A minibinder for a LuxR-like autoinducer-binding domain

The binder covers a largely nonpolar surface of the autoinducer-binding domain of a LuxR-like transcription factor from Rhizobium. Strands form the floor of this surface, a helix runs along one side, and loops bearing charged and polar side chains make up the rim. The binder is a helical protein of 68 residues.

Target sequence: MKRRERAVGDCAEDAAFSPSQADGAGVSADDGKERLDAMAKLAGFDFSLLSAFPRGDRTAFTENRLISNWPQSLIGFYEAADLFYCSRLVTAMKRTIVPIFCEEGAFAGSAANRENRKLNVLFQMHGLKNTFAFTLHDADLKQYIFAFSGGCPAHARAGDGAALRLHGAPGQGFA

Starting binder sequence: MSRKEVDPYVVMGALILRILMGEEEFEKALRGEGLTREEFEEAVEEYENSDDEHIANVVKGFRKLLRR

The two are predicted to dock like this:
């Protein structure tokens, strides 16, 4: 559905969109990914996701994912898994606007479920172990999820950035 | 110095929206958070000069991405 509107993205073609008004940075189809990579690295992670907040009438990851630098194979698996709406991350974010840090399993459901544990292993194999996330609302009450994930010592950095920390953050939903 | 205390994650999120989604979505986010452009710019400057080195570096880096 979003393919066209990702105009932004459809884009992929090139140049056809406004991102270039800044300093030419938006003219390349790969420029969006380069920006995502840079943002993740600045935040101390390897991967970033910008998503709409899923709602009961729009639950699929495909319908909510706006921009991501996740590996394509992982995106494909996760789209098929249909677990985003009930993931530990989204479930926790329904209860609080405080930033959330998950040591693992953010995008899976309860670890009591074997399929969620297998999915969590898949994320870790792709380098998405730790996840730090927060939300923002716009004037139309549209809510965004910003998620940064890493397979490197993002936890150690998050521990150091505990100053930043995640003061409330460590995913109250727990893992 | 902003008199209005702005959550650093509102600043970071708004910058991300501006970088990735453009000015229209950015302005909608500011309105949703009850911020004027002036208040937002003051908050950005405050965080760029924050004693929290990690916040300052993130905000500075995000601003550089906007100027690319």
């Amino acid at each position: 559905m979003k393919r066209r509107e990702r105009a932004v993205g459809d884009c992929a073609e090139d140049a056809a969109f406004s991102p270039s008004q800044a300093d030419g940075a938006g003219v390349s189809a790969d420029d969006g990914k380069e920006r995502l990579d840079a943002m993740a690295k600045l935040a101390g992670f390897d991967f970033s996701l910008l998503s709409a907040f899923p709602r009961g009438d729009r639950t699929a990851f495909t319908e909510n994912r706006l921009i991501s630098n996740w590996p394509q194979s992982l995106i494909g698996f996760y789209e098929a898994a249909d677990l985003f709406y009930c993931s530990r991350l989204v479930t926790a974010m329904k209860r609080t606007i405080v930033p959330i840090f998950c040591e693992e399993g953010a995008f899976a459901g309860s670890a009591a479920n074997r399929e969620n544990r297998k999915l969590n292993v898949l994320f870790q194999m792709h380098g998405l172990k730790n996840t730090f996330a927060f939300t923002l609302h716009d004037a139309d009450l549209k809510q965004y999820i910003f998620a940064f994930s890493g397979g490197c010592p993002a936890h150690a950095r998050a521990g150091d950035g505990a100053a930043l920390r995640l003061h409330g953050a460590p995913g109250q939903g727990f893992a | 110095m902003s008199r209005k205390e702005v959550d650093p994650y509102v600043v970071m999120g708004a910058l991300i929206l501006r970088i990735l989604m453009g000015e229209e979505e950015f302005e909608k986010a500011l309105r949703g958070e009850g911020l004027t452009r002036e208040e937002f710019e003051e908050a950005v400057e405050e965080y760029e000069n924050s004693d929290d080195e990690h916040i300052a570096n993130v905000v500075k880096g995000f601003r550089k991405l906007l100027r690319r």

At the start, binder helix 1 lies across the strands, helix 2 meets the edge around target H137 to D140, and helix 4 rests against the target helix bearing M39. Every structure and outcome here reflects a prediction model's picture of the interface, and none comes from an experiment. Each mutant is made from the running best and compared with it. Replacements are always in the binder.

We begin with L20F+R68L. L20, in helix 1, sits against target M39, L50 and I67, while the terminal R68 only grazes target D31, E34 and R35. The mutant ranks far worse. F20 keeps M39 and I67 but trades L50 for R35 and L36, L68 hardly reaches the target, and the binder shifts. The ring may be too bulky for the leucine's space, though the two replacements cannot be separated.

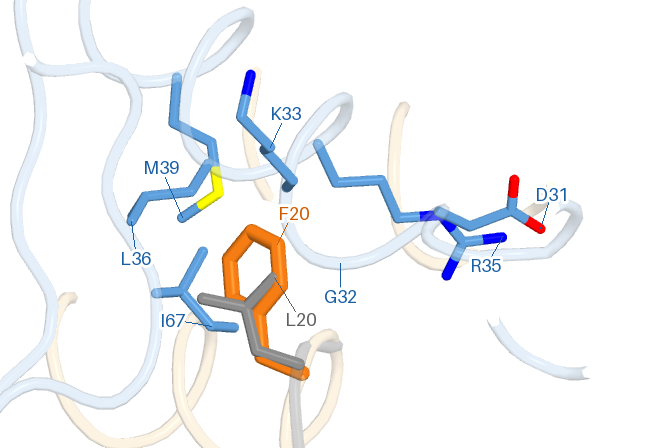
L20F, with the old side chain in gray, the new one in orange and target residues, including R35, L36, M39 and I67, in blue. Dashes in these pictures mark polar contacts in a single prediction; the text goes by what most predictions agree on, which may be fewer bonds.

In K28F+G61D, the lysine comes from helix 2, where it lies against target D138, shares a backbone hydrogen bond with A139 and forms a salt bridge with D140. G61, in helix 4, brushes target L42. The modelled interaction gets much weaker, and the binder cannot be placed reliably. Phenylalanine has no charge to offer the acidic edge, and aspartate would bring a charge near a leucine, so either could be responsible.

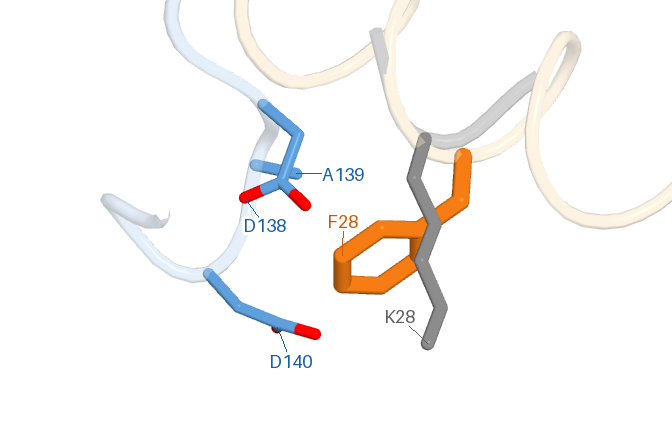
K28F near target D138, A139 and D140, with the mutant laid onto the earlier pose.

Next is M21L+H54Y. M21 of helix 1 touches target L50, and H54 of helix 4 has no consistent partner. This mutant ranks better and becomes the running best. L21 reaches target Y144 as well as L50. Y54 lies against target A43, H155 and R157, hydrogen bonding to H155 and the A43 backbone, and binder M12 now meets target F134. A branched side chain plausibly fits the floor more closely while the longer ring bridges a gap to the rim, but their shares of the gain are unknown.

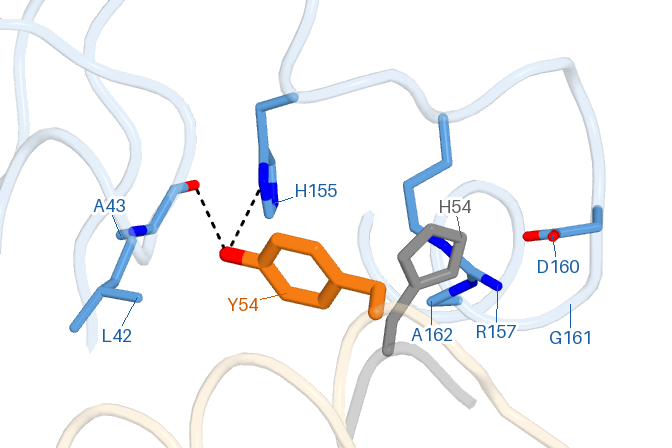
H54Y among target residues including A43, H155 and R157.

E33V+V58N alters a helix 2 glutamate that rests on target L136 and a helix 4 valine at the fringe of target L42 and A43. It ranks much worse. The binder shifts, V33 only skims L136 and H137, and N58 hydrogen bonds to the A43 backbone. Valine may fit the strand edge poorly, and the new bond may not repay the cost of moving an amide out of water.

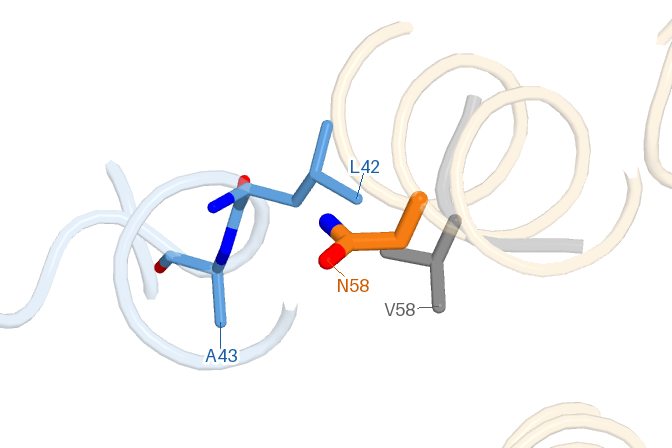
V58N beside target L42 and A43.

K28M+E33Y replaces the lysine that engages target D138, A139 and D140, along with the glutamate on L136. The modelled interaction gets weaker. M28 retains only a contact with A139, while Y33 reaches target I97 and P99 and bonds to the I97 backbone. As the binder moves, its I16, L17 and L20 find new partners, but Y9 and M12 lose target F134 and V10 loses L136. Losing the salt bridge and making room for a ring could both contribute.

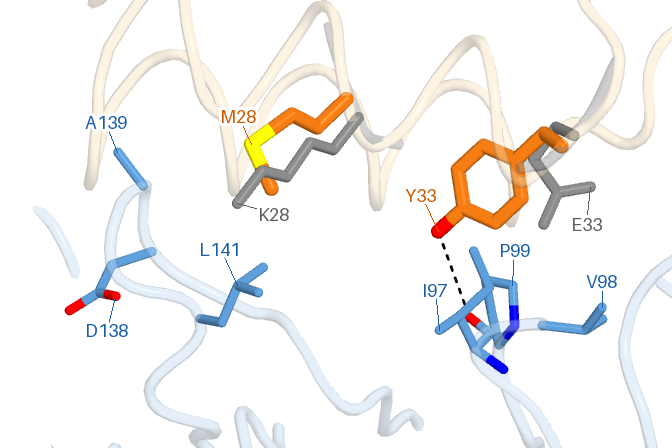
K28M+E33Y near target I97, P99, D138 and A139, with the old binder laid onto the new pose.

Consider G32R+V58Y. G32, in helix 2, just reaches target H137, D138 and A139, and V58 is in slight contact with target L42 and A43. The result ranks far worse, with no dependable binding geometry. Both side chains grow considerably, so crowding is a reasonable guess: a position with little contact need not have room to spare.

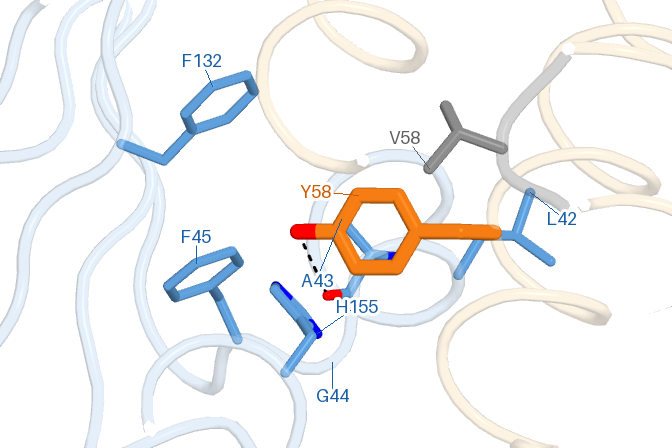
V58Y with target residues including L42, A43, F45 and H155.

In I19D+G32V, the helix 1 isoleucine leans on target R35 and makes a backbone hydrogen bond to it, and the glycine again lies by H137 to A139. The modelled interaction becomes much weaker, and the binder's position is uncertain. Aspartate could in principle pair with R35, but it removes nonpolar surface and favors a helix less. Valine may also be awkward where glycine fits.

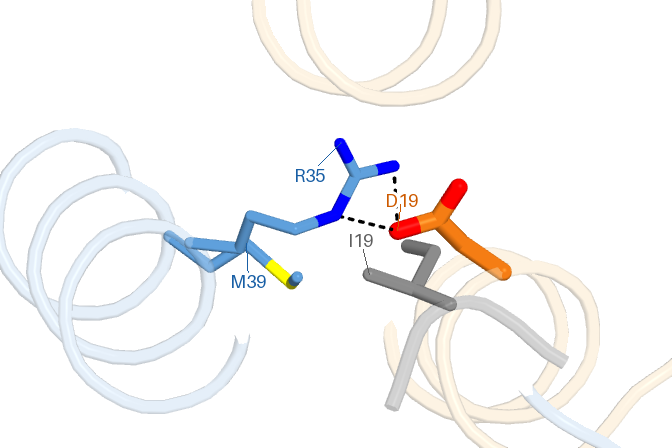
I19D beside target R35 and M39.

G32S+F62Y changes that same glycine near target H137 and a helix 4 phenylalanine seated on target M39 and L42. It ranks worse. S32 touches D138 and hydrogen bonds to the H137 backbone, while Y62 keeps the ring's contacts and bonds to the M39 backbone. These contacts do not explain the decline, although partly burying hydroxyl groups can cost more than their bonds return.

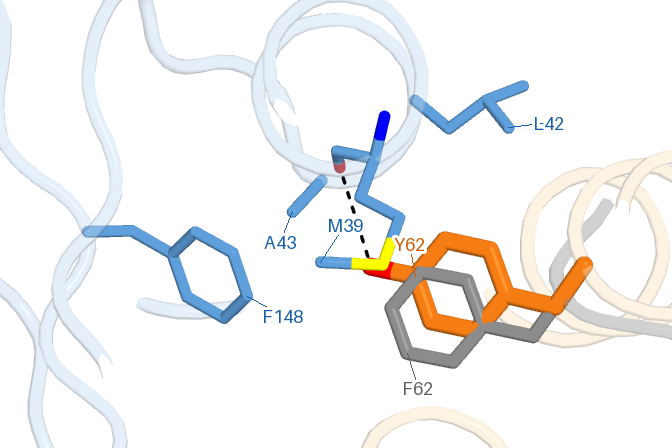
F62Y with target M39, L42, A43 and F148.

Now take E33Q+R68Q. E33 rests on target L136, and R68 forms a salt bridge with target D31 while lying close to the similarly charged R35. The modelled interaction gets stronger, and this mutant becomes the running best. Q33 keeps L136 and hydrogen bonds to target H137, including its backbone. Binder G32 gains a backbone hydrogen bond to H137 too, and Q68 has no lasting contact. An amide can both donate and accept hydrogen bonds, which probably suits this edge near the acidic D138. Relief of repulsion from R35 may also help.

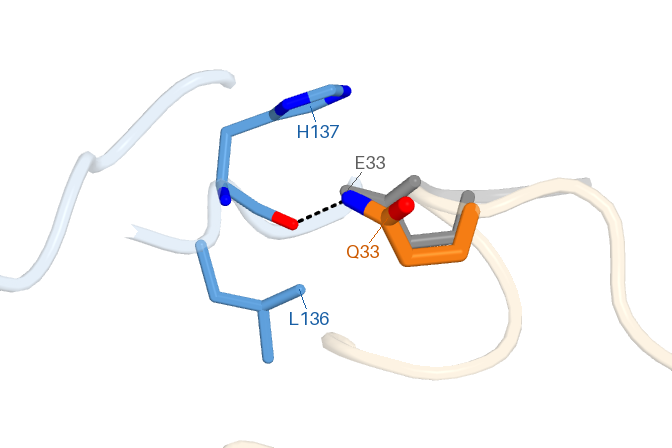
E33Q beside target L136 and H137.

I16W+L21V acts on the middle of helix 1, where I16 contacts target M39, F146 and F148 and L21 contacts L50 and Y144. The mutant ranks worse. W16 adds target L36 and L50 to its neighbors, but V21 only grazes L50 and I67, and binder L20 loses L50. The large ring may displace L20 while the shorter valine leaves a gap.

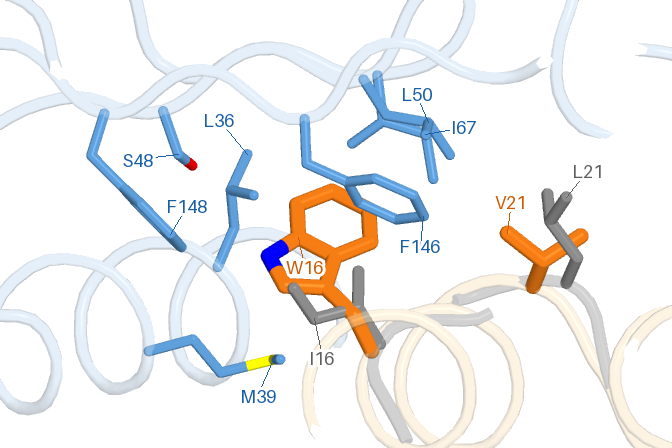
I16W+L21V with target residues including L36, M39, L50, F146 and F148.

In L17F+D52W, the helix 1 leucine nestles among target L50, Y144 and F146, and the loop aspartate forms a salt bridge with target R157. A weaker modelled interaction follows. F17 exchanges L50 for L136, binder L21 loses Y144, and W52 finds no steady partner. Poorer fit on the floor and the missing salt bridge are both plausible causes.

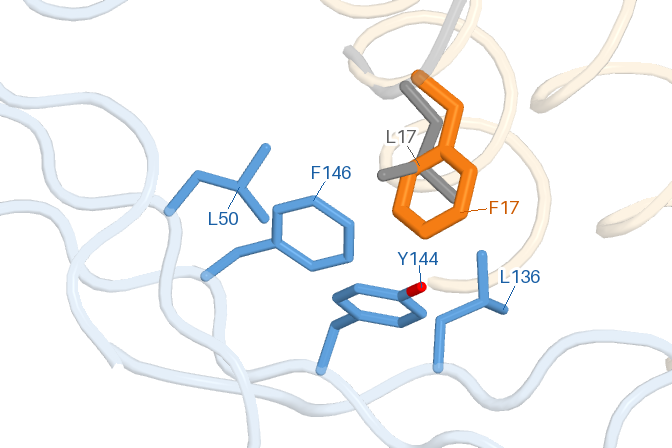
L17F among target L50, L136, Y144 and F146.

I16F+L17T replaces adjacent residues, I16 on target M39, F146 and F148, and L17 on L50, Y144 and F146. It ranks far worse. F16 keeps the isoleucine's partners and adds L50, whereas T17 makes only faint contact with L136 and F146. The small, polar threonine likely leaves the site underfilled, though the ring at 16 may share the blame.

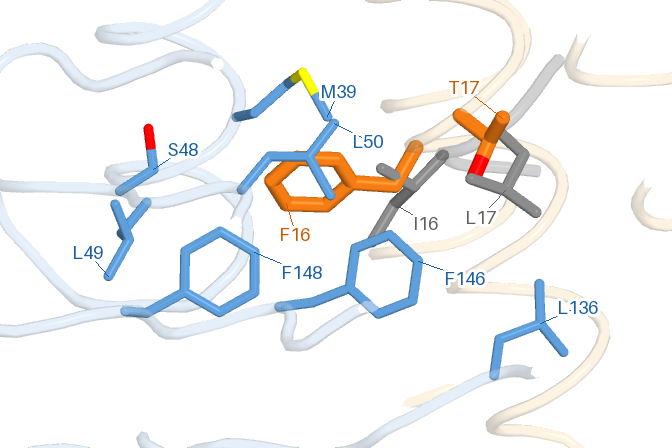
I16F+L17T with target residues including M39, L50, L136, F146 and F148.

I16L+L17E changes the same pair, which together cover target M39, L50, Y144, F146 and F148. The modelled interaction weakens sharply. L16 holds the old contacts and adds F134, while E17 lies against L136 and F146. The binder slides, its Y9 and M12 losing target F134 and its L21 losing L50. A carboxylate on this nonpolar floor is the likelier problem, since it gives up water without gaining a countercharge.

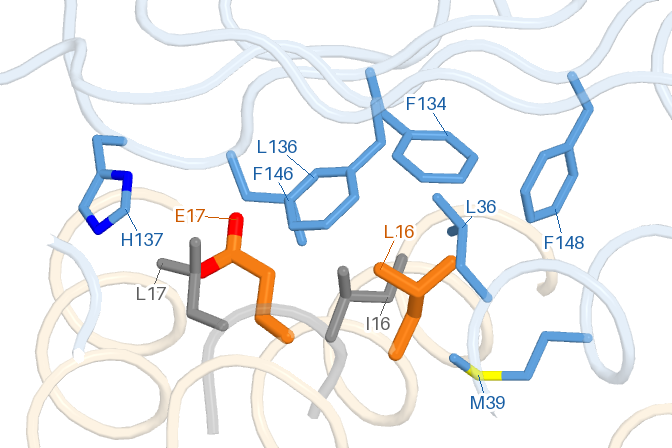
I16L+L17E with target residues including M39, F134, L136, F146 and F148.

With L17Y+Y54N, the leucine on target L50, Y144 and F146 is replaced together with the tyrosine that touches target A43 and bonds to its backbone. The mutant ranks much worse. In a shifted pose, Y17 meets only L136 and N54 meets target F101, while binder Y9 and V10 lose contacts. Every substitute at 17 loses L50, which suggests that leucine's shape matters, although each comes with a second replacement.

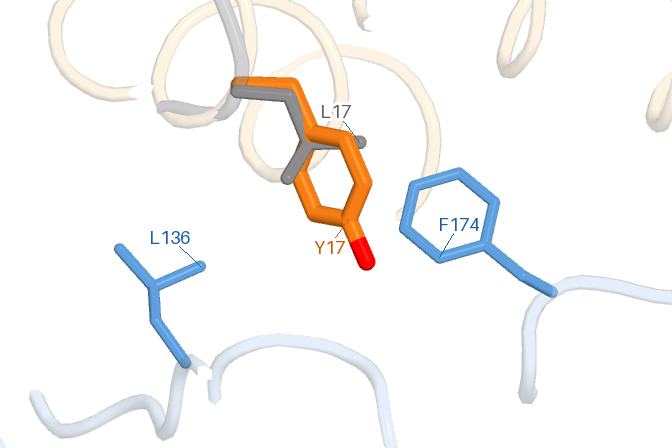
L17Y near target L136 and F174, with the old binder laid onto the new pose.

A29P+G61N involves a helix 2 alanine that lightly touches target L136, H137 and D138, and the glycine that brushes target L42. The modelled interaction gets far weaker. The binder adopts a different pose, with P29 just reaching target I97 and N61 against L42. Proline cannot donate a backbone hydrogen bond and may distort helix 2, while asparagine may crowd the target helix.

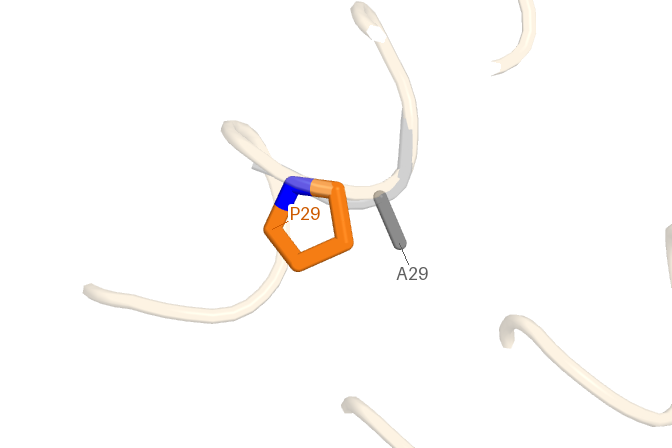
A29P, with the old binder laid onto the new pose and no target residue near enough to draw.

In Q33N+L65I, the glutamine touches target L136 and hydrogen bonds to H137, and the helix 4 leucine lies on target A38 and M39. The ranking is essentially unchanged, and the running best stays. N33 keeps the bond to the H137 backbone but loses the other contacts, and I65 trades M39 for R35. Both retain their predecessors' chemistry, which may be enough here, or their effects may cancel.

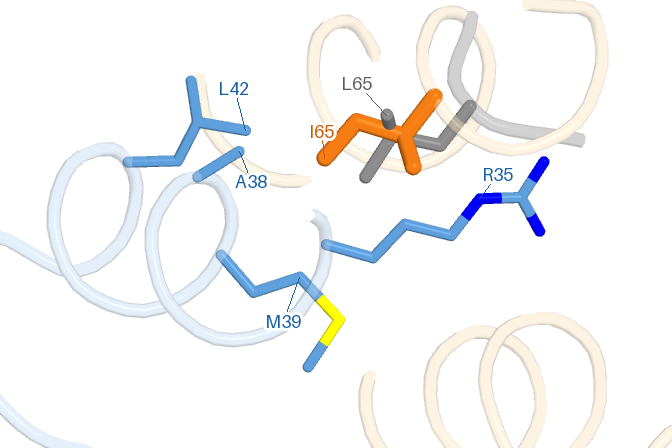
L65I with target R35, A38, M39 and L42.

The best design overall carries M21L+H54Y+E33Q+R68Q. It ranks far better than the start, and its interface is predicted with confidence.

Final binder sequence: MSRKEVDPYVVMGALILRILLGEEEFEKALRGQGLTREEFEEAVEEYENSDDEYIANVVKGFRKLLRQ

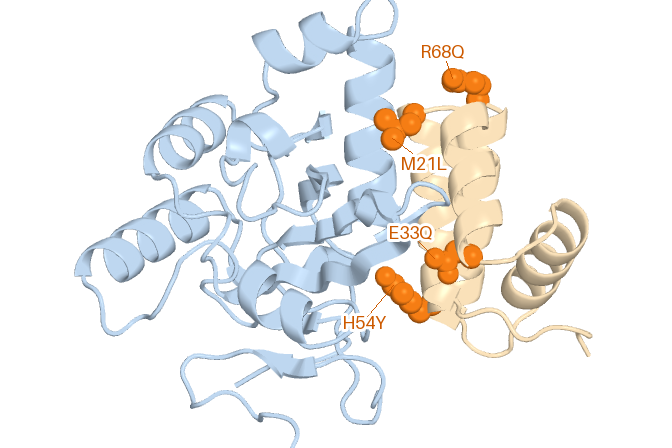
The final complex, with the target in pale blue, the binder in pale orange and the side chains that differ from the start as orange spheres.

The predictions favor a core of medium-sized aliphatic side chains: binder I16, L17, L20 and L21 over target M39, L50, I67, Y144, F146 and F148. Binder Y9, V10 and M12 extend this nonpolar cover to target P99, F132, F134 and L136, and F62 and L65 cover the target helix, with isoleucine apparently tolerated at 65. At the rim, the favored binder has a lysine at 28 for target D140, an aspartate at 52 for R157, an amide at 33 for H137 and a tyrosine at 54 for the A43 backbone, along with a neutral residue at 68.

Since replacements come in pairs, the cautions are inferences. The predictions disfavor rings, charges or undersized side chains in the aliphatic core, loss of the salt bridges at 28 and 52, proline within helix 2, and larger residues at binder G32, V58 and G61. They favor keeping the core seated as it is over adding contacts that disturb it.